Side-chain replacements in a nanobody against a DUF2833 protein

A tryptophan on a β-strand was the most distinctive residue of the target site, which also took in alanine-bearing helices and a loop carrying tyrosine, leucine and methionine. The target was a DUF2833 domain-containing protein from the Klebsiella/Raoultella group, and the binder was a nanobody. Nothing was measured in the lab: structures and outcomes alike were computed.

Target sequence: MRKVEIVPVTEEHIAAMLPHVRQADRDEFMAAAGMQPAEVIVRAMKSASVSAAGLINGHVVTIFGISPASIITGRGIPWLLSTDLMEQQPVTFLRHCRPVLRDMSRGYRFLENYVDARNHAAKAWLHWLGFRLEDPAPYGLMGLPFHRFTMENKNV

Starting nanobody: QVQLVESGGGSVQPGGSLRLSCVVSGYVSSIDGAGWFRQVPGKGLEWVSGIKRDTGTTYYADSVKGRFTISQDNAKNTVYLQMNSLKPEDTAMYYCAALRLSPSGFMLFMYWGKGTQVTVSS

A model of the two together, with the target as the first chain:
């Protein structure tokens, strides 16, 4: 039986997750900005307005959040670091993510970010969560194809 | 906000050289990288080269490796593209892009110049 929990992020969660970050996420961070996962998560946690850790049977499988892009226009940047374990069990976890995404996004009129075209699992998760993905275009330091993805929050 | 001005384009014969410049102004302390892109009318945008500001690490499309060199002078907020051994297929509008990493580290804001034309023909 799988127990899914969504809890506040701790330093222990970050340390446990970093060695297990999916290769596709690592490749994405490098392609866009030449960054390693440890640098990415430090910046994300410092900037996030909301964040959480996802656990399966007490083990961290993802850390995710939303960071402000513009307070004046209500624009936010959704982000997620994931593990191989999350990729193995996406349906059960993603069902818990929909209400969490709705709650986390309450202060934002518009969510926007980019996903590496090679990151097929993340693209599938974004589609399932209701994001619109645009056609890929060259992006970032290495000019690899990325999809802009968006979600409009009409109730804000 | 961030503004970019390209210069150095022009016409040259095959085998010739050009040096493009891109001056970045406004909020320049927040720029994390820069790149060059090009576009032939009616075709999609093609990435040419990128440079990470803090490390100076450079990246090149396979089509230009060994012929083009990206560089930066951070004191002048300027990015360069030295283009050697130019070929007719290098003919395009060349755009400079500045890359600003969002505070989260997950999103890049890209700012674009207006472009400078490079024409390689006999």
């Amino acid at each position: 039986m799988r127990k899914v929990e969504i809890v506040p992020v701790t330093e222990e969660h970050i340390a446990a997750m970093l060695p297990h970050v999916r290769q596709a996420d690592r490749d994405e961070f490098m392609a866009a900005a030449g960054m390693q996962p440890a640098e990415v998560i430090v910046r994300a946690m410092k900037s996030a307005s909301v964040s959480a850790a996802g656990l399966i049977n007490g083990h961290v499988v993802t850390i995710f959040g939303i960071s402000p892009a513009s307070i004046i226009t209500g624009r936010g940047i959704p982000w997620l670091l994931s593990t191989d374990l999350m990729e193995q069990q996406p349906v059960t976890f993603l069902r818990h993510c929909r209400p969490v995404l709705r709650d986390m996004s309450r202060g934002y009129r518009f969510l926007e970010n980019y996903v590496d075209a090679r990151n097929h699992a993340a693209k599938a998760w974004l589609h399932w969560l209701g994001f619109r993905l645009e056609d890929p275009a060259p992006y970032g330091l290495m000019g690899l194809p990325f999809h802009r993805f968006t979600m409009e929050n009409k109730n804000v | 906000q961030v503004q970019l001005v390209e210069s150095g384009g022009g016409s040259v014969q095959p085998g010739g050289s050009l040096r493009l410049s891109c001056v970045v102004s406004g909020y320049v302390s927040s720029i994390d990288g820069a790149g060059w892109f090009r576009q032939v009318p009616g075709k999609g945008l093609e990435w040419v080269s990128g440079i990470k500001r803090d490390t100076g690490t450079t990246y090149y499309a396979d089509s230009v490796k060994g012929r083009f060199t990206i560089s930066q002078d951070n004191a002048k907020n300027t990015v360069y593209l030295q283009m050697n051994s130019l070929k007719p297929e290098d003919t395009a509008m060349y755009y400079c892009a500045a890359l600003r990493l969002s505070p989260s580290g997950f999103m890049l804001f890209m700012y674009w110049g207006k472009g400078t034309q490079v024409t390689v023909s006999s």

Numbering ran sequentially along each chain, without an antibody scheme. At the start, binder F37 and W47 in the framework and K52 and Y59 in CDR2 lay against the target loop from P138 to G143. CDR3 also met that loop, and extended F106 to target W79 and M107 to target I77 and Y114. Each design was made from the template, meaning the best design so far, and compared with it.

Y59→Q/P103→D sent computed binding far down. Binder Y59 had rested against target L141 and M142, while P103 in CDR3 only grazed target R43 and S47. The design had no reliable pose from which to read new contacts. Losing an aromatic ring beside hydrophobic side chains was a plausible cause, although the aspartate could have contributed.

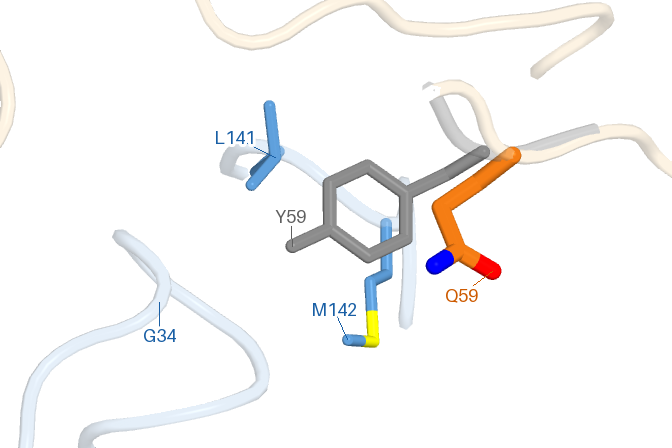
Binder Y59→Q beside target G34, L141 and M142, with the old side chain gray, the new one orange and the target residues blue. Only one of the repeated predictions is pictured each time, with dashes for its possible hydrogen bonds; the discussion ignores those that don't recur across predictions.

I51→L/Y59→A, both in CDR2, came out far behind in the prediction. Binder I51 had only brushed target L141, and again the nanobody could not be placed with confidence. This design and the previous one both removed the ring at 59, suggesting that its cover over target L141 and M142 mattered, though neither isolated it.

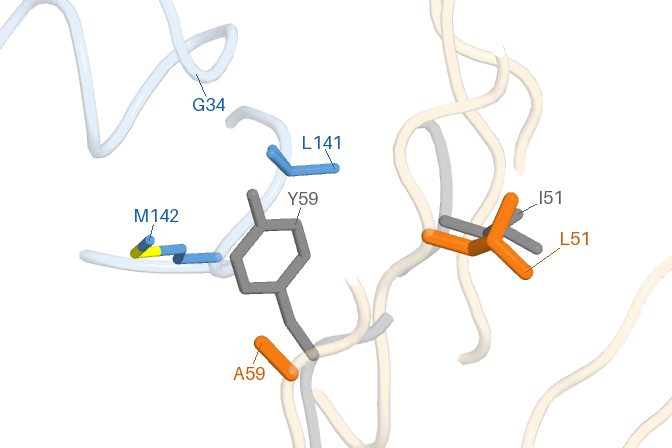
Binder I51→L/Y59→A with target G34, L141 and M142.

With F106→M/L108→M in CDR3, computed binding stayed about level, and the template was unchanged. Binder M106 still met target F29, V40 and W79, lost A44 and L81, and made a backbone hydrogen bond to N113. Binder M108 kept the backbone hydrogen bond to target Y139 and shifted from A32 to A33. Flexible hydrophobic side chains appeared acceptable here, at least as a pair.

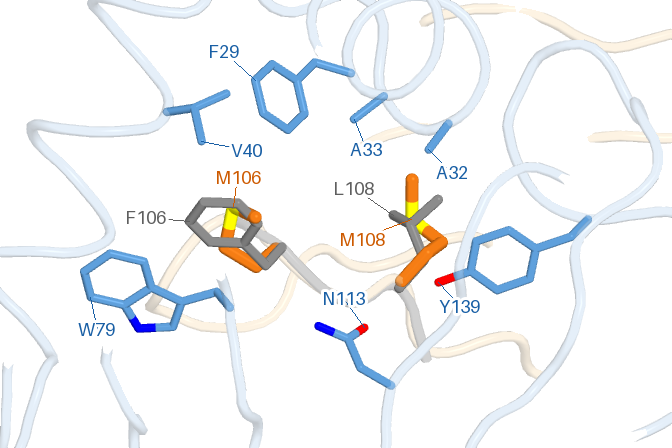
Binder F106→M/L108→M among target F29, A33, V40, W79, N113 and Y139.

The pair K52→N/M107→S was disfavored by the calculation. Binder N52 preserved the lysine's hydrogen bond to the target A33 backbone and its contact with L141. Binder M107 had spread across target I77, E112, N113 and Y114, whereas serine offered only a hydrogen bond to N113. The lost packing on these strands seemed the likelier cost.

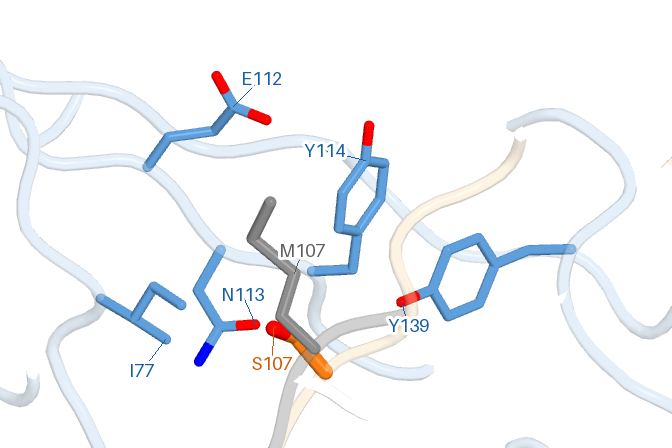
Binder M107→S with target I77, E112, N113 and Y114.

D32→W/P103→L came out ahead in the prediction and became the template. In CDR1, D32 had made no lasting contact, but W32 lay against target A33, M35 and R43 and hydrogen-bonded to the A33 backbone. An indole can both cover nonpolar surface and donate a hydrogen bond, which may have outweighed the bonds lost from binder W47 to target L141 and from binder K52 to target A33. Binder L103 had no stable contact, so the tryptophan was the more likely contributor, although it was not tested alone.

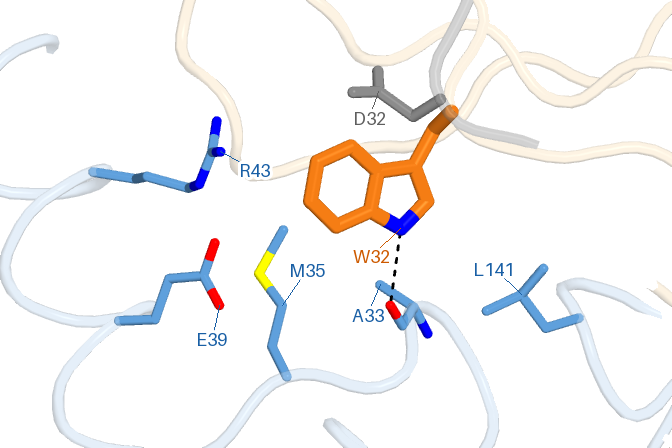
Binder D32→W near target A33, M35, E39 and R43.

After K52→T/L101→N, computed binding went down. In the template, K52 hydrogen-bonded to the target G34 backbone, whereas the shorter threonine kept only the contact with L141. In CDR3, L101 had leaned on target M35, but the polar asparagine merely skimmed R43. Either loss could have been responsible, even with the bond from binder W47 to target L141 restored.

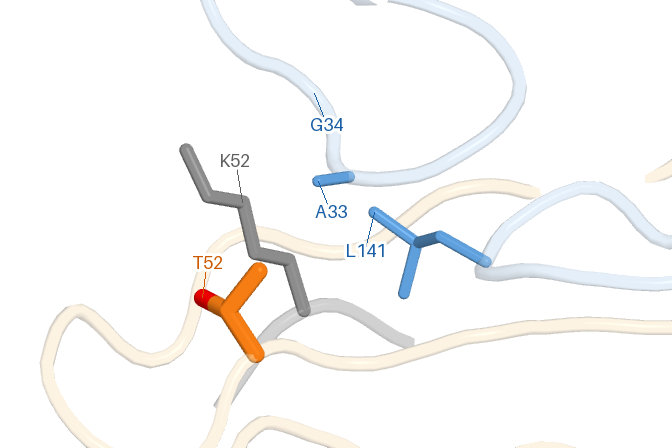
Binder K52→T with target A33, G34 and L141.

The single CDR3 replacement L99→F was favored by the calculation and carried forward. Leucine had touched only target G140 in the template, while phenylalanine reached both G140 and L141. Glycine leaves the backbone exposed, so a flat ring probably suited this stretch of loop. Binder W47 also regained its hydrogen bond to the target L141 backbone, and binder K52 exchanged its bond to target G34 for packing.

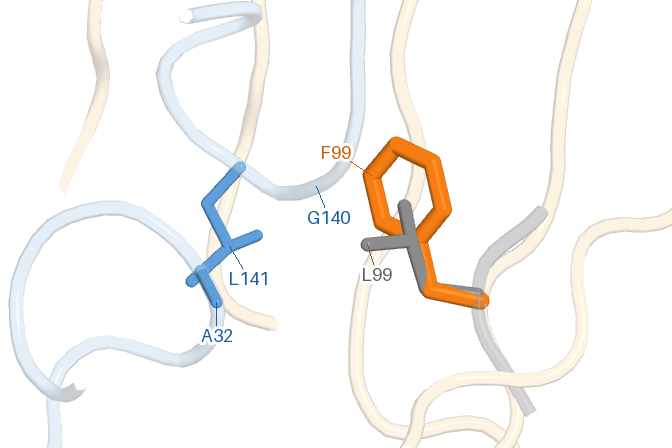
Binder L99→F beside target A32, G140 and L141.

K52→H/S104→W fell behind the new template in the prediction. Binder H52 stayed on target L141 but lost G34. In CDR3, S104 had shared a backbone-to-backbone hydrogen bond with target A44, whereas W104 bonded through its backbone to S47 and lay against P68. Binder F106 also parted from target L81. The bulky ring may have displaced CDR3, but its effect could not be separated from that of the histidine.

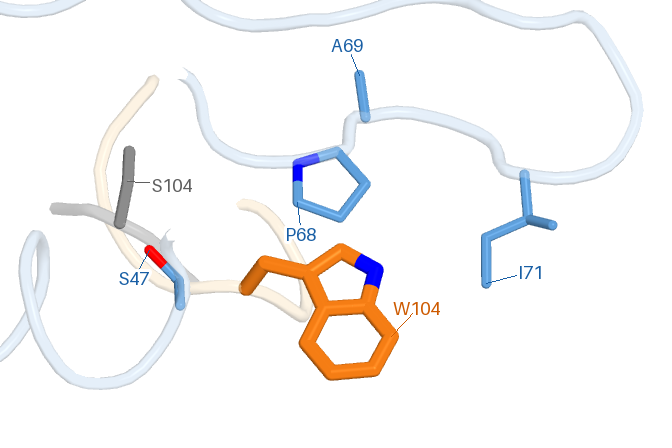
Binder S104→W near target S47, P68, A69 and I71, with the old binder laid onto the new pose.

For Y59→F/L101→I, computed binding went down. Binder F59 covered target L141 and M142 as tyrosine had, and binder I101 kept target M35 but lost R43. These small changes did not clearly explain the result. The missing hydroxyl or the different branching of isoleucine might have mattered.

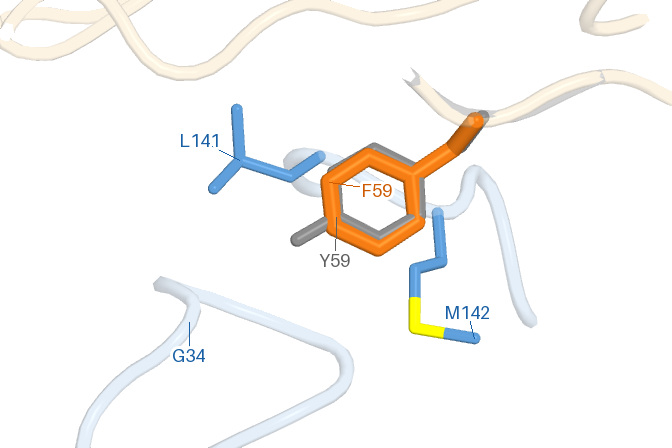
Binder Y59→F with target G34, L141 and M142.

F106→W/L108→Y was strongly disfavored by the calculation. Binder W106 retained the phenylalanine's partners around target W79 and added L80. Binder Y108 kept its hold on target Y139, added A33 and G140, and hydrogen-bonded to the A32 backbone, while binder W32 lost its packing on target A33. The contacts alone did not account for so large a drop. The bigger rings may have crowded the site, since touching more residues need not mean fitting better.

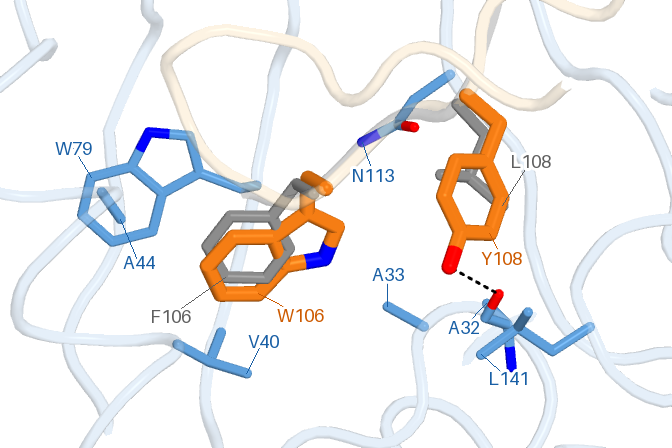
Binder F106→W/L108→Y among target A32, A33, V40, A44 and W79.

The replacements L101→K/L103→E came out behind in the prediction. Binder K101 left target M35 and R43 to pack against A33 and bond to its backbone. Binder W32 lost its own bond to that backbone and moved from target M35 and R43 toward A32, G34 and L141, so the lysine may have competed with it. Binder E103 stayed at the fringe of target R43 and S47, with no salt bridge evident.

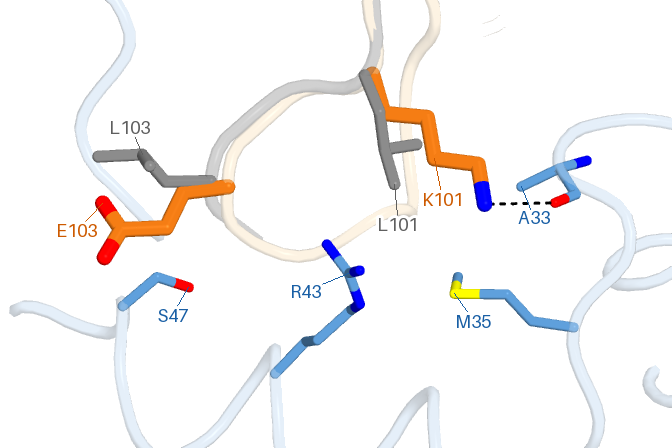
Binder L101→K/L103→E with target A33, M35, R43 and S47.

G105→K, alone in CDR3, brought computed binding down. Glycine had lightly touched target M35 and R43, and lysine found no steady partner. Its neighbors lost contacts too: binder L101 with target R43, binder S104 with the target A44 backbone, and binder F106 with target F29. Glycine probably allowed a loop shape or close approach that a long, charged side chain disturbed.

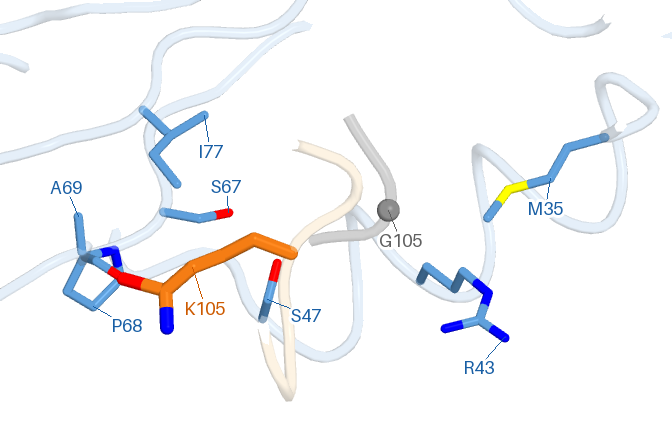
Binder G105→K near target M35, R43, S47, P68 and I77.

Y59→F/L108→P landed far behind in the prediction. Binder F59 again covered target L141 and M142. Binder P108 kept the backbone hydrogen bond to target Y139 but lost the leucine's packing against A32 and Y139. Other contacts shifted: binder L103 reached target S47 and P68, binder M107 traded target I77 for E28, and binder W47 stopped packing against target L141. The short, rigid proline may have reshaped CDR3, although the replacement at 59 could have shared the cost.

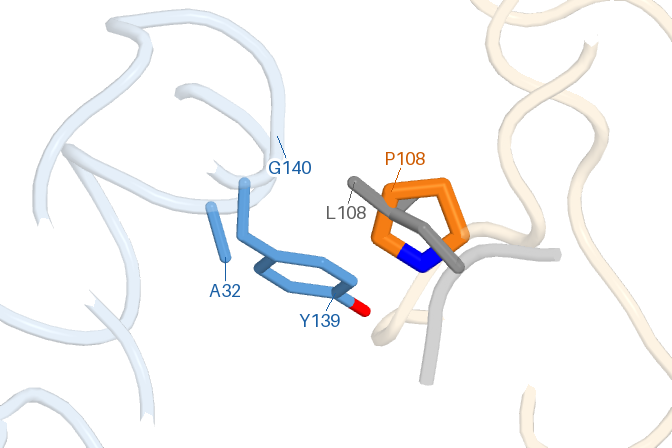
Binder L108→P with target A32, Y139 and G140.

With L103→A/F106→L, computed binding went up, and this design became the template. Binder A103 had no lasting contact where leucine had been marginal. Binder L106 kept target A44 and W79 but gave up F29, V40 and L81. Elsewhere, binder F37 gained target G143, while binder L101 lost target R43 and binder S104 lost its bond to target A44. These mostly reduced contacts did not explain the gain, though smaller side chains may have let CDR3 settle more easily.

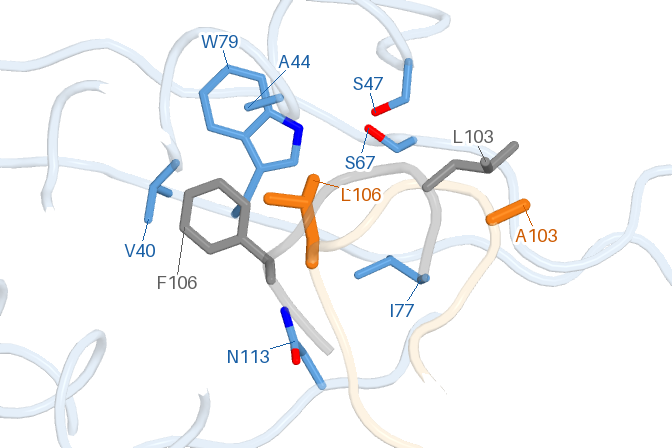
Binder L103→A/F106→L among target V40, A44, S47, I77 and W79.

L101→F/G105→K was heavily disfavored by the calculation. Binder F101 rested on target M35 as leucine had, and binder K105 only grazed target R43. Binder M107 lost target N113, but small gains appeared elsewhere, so the contacts left the size of the drop unexplained. Lysine at 105 had already been unfavorable alone and probably contributed again, perhaps compounded by the larger side chain at 101.

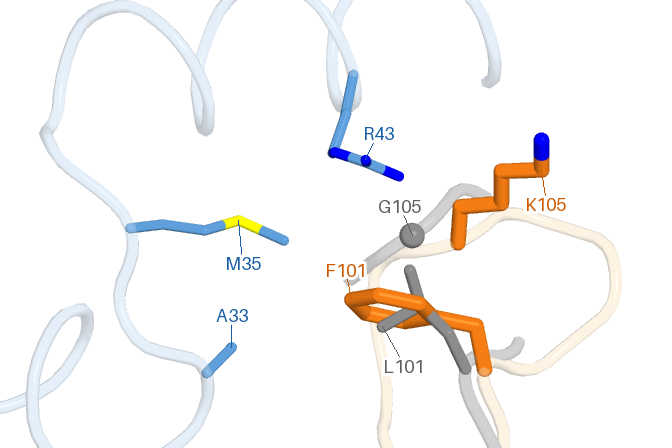
Binder L101→F/G105→K with target A33, M35 and R43.

The best design overall carried D32→W/L99→F/P103→A/F106→L relative to the start. It came out far ahead of the starting nanobody in the prediction, with a confidently modelled interface.

Final nanobody: QVQLVESGGGSVQPGGSLRLSCVVSGYVSSIWGAGWFRQVPGKGLEWVSGIKRDTGTTYYADSVKGRFTISQDNAKNTVYLQMNSLKPEDTAMYYCAAFRLSASGLMLFMYWGKGTQVTVSS

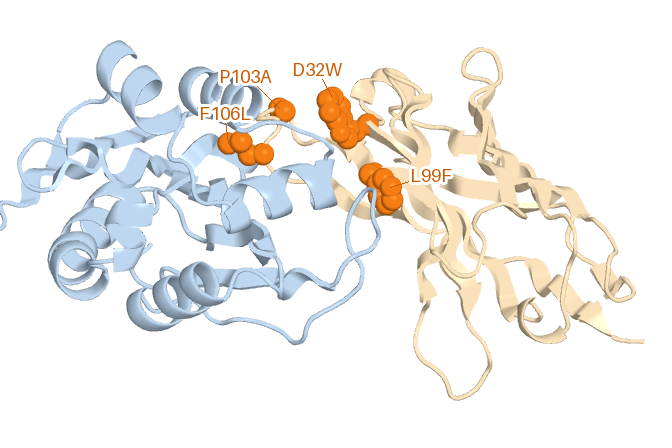
The whole final complex, with the target pale blue, the binder pale orange and the side chains that differ from the start as orange spheres.

The predictions favored a largely hydrophobic binding surface with side chains matched to the available space. The target loop from P138 to G143 was held by binder F37, W47, Y59 and F99, with binder L108 and M110 on target Y139. Phenylalanine at 99 was the only gain isolated by a single replacement. Around target A33 to M35, the favored binder residues were tryptophan at 32, lysine at 52 and leucine at 101. On the target strands, they were a medium-sized hydrophobic residue at 106, against target W79, and methionine at 107, across target I77 and E112 to Y114, supported by small residues at binder positions 103 to 105.

The calculation disfavored lysine in place of binder G105. With less certain attribution, because the replacements came in pairs, it also argued against replacing binder Y59, K52 or L101, putting tryptophan at 104, shrinking 107 to serine, placing proline at 108, or enlarging 106 and 108 together.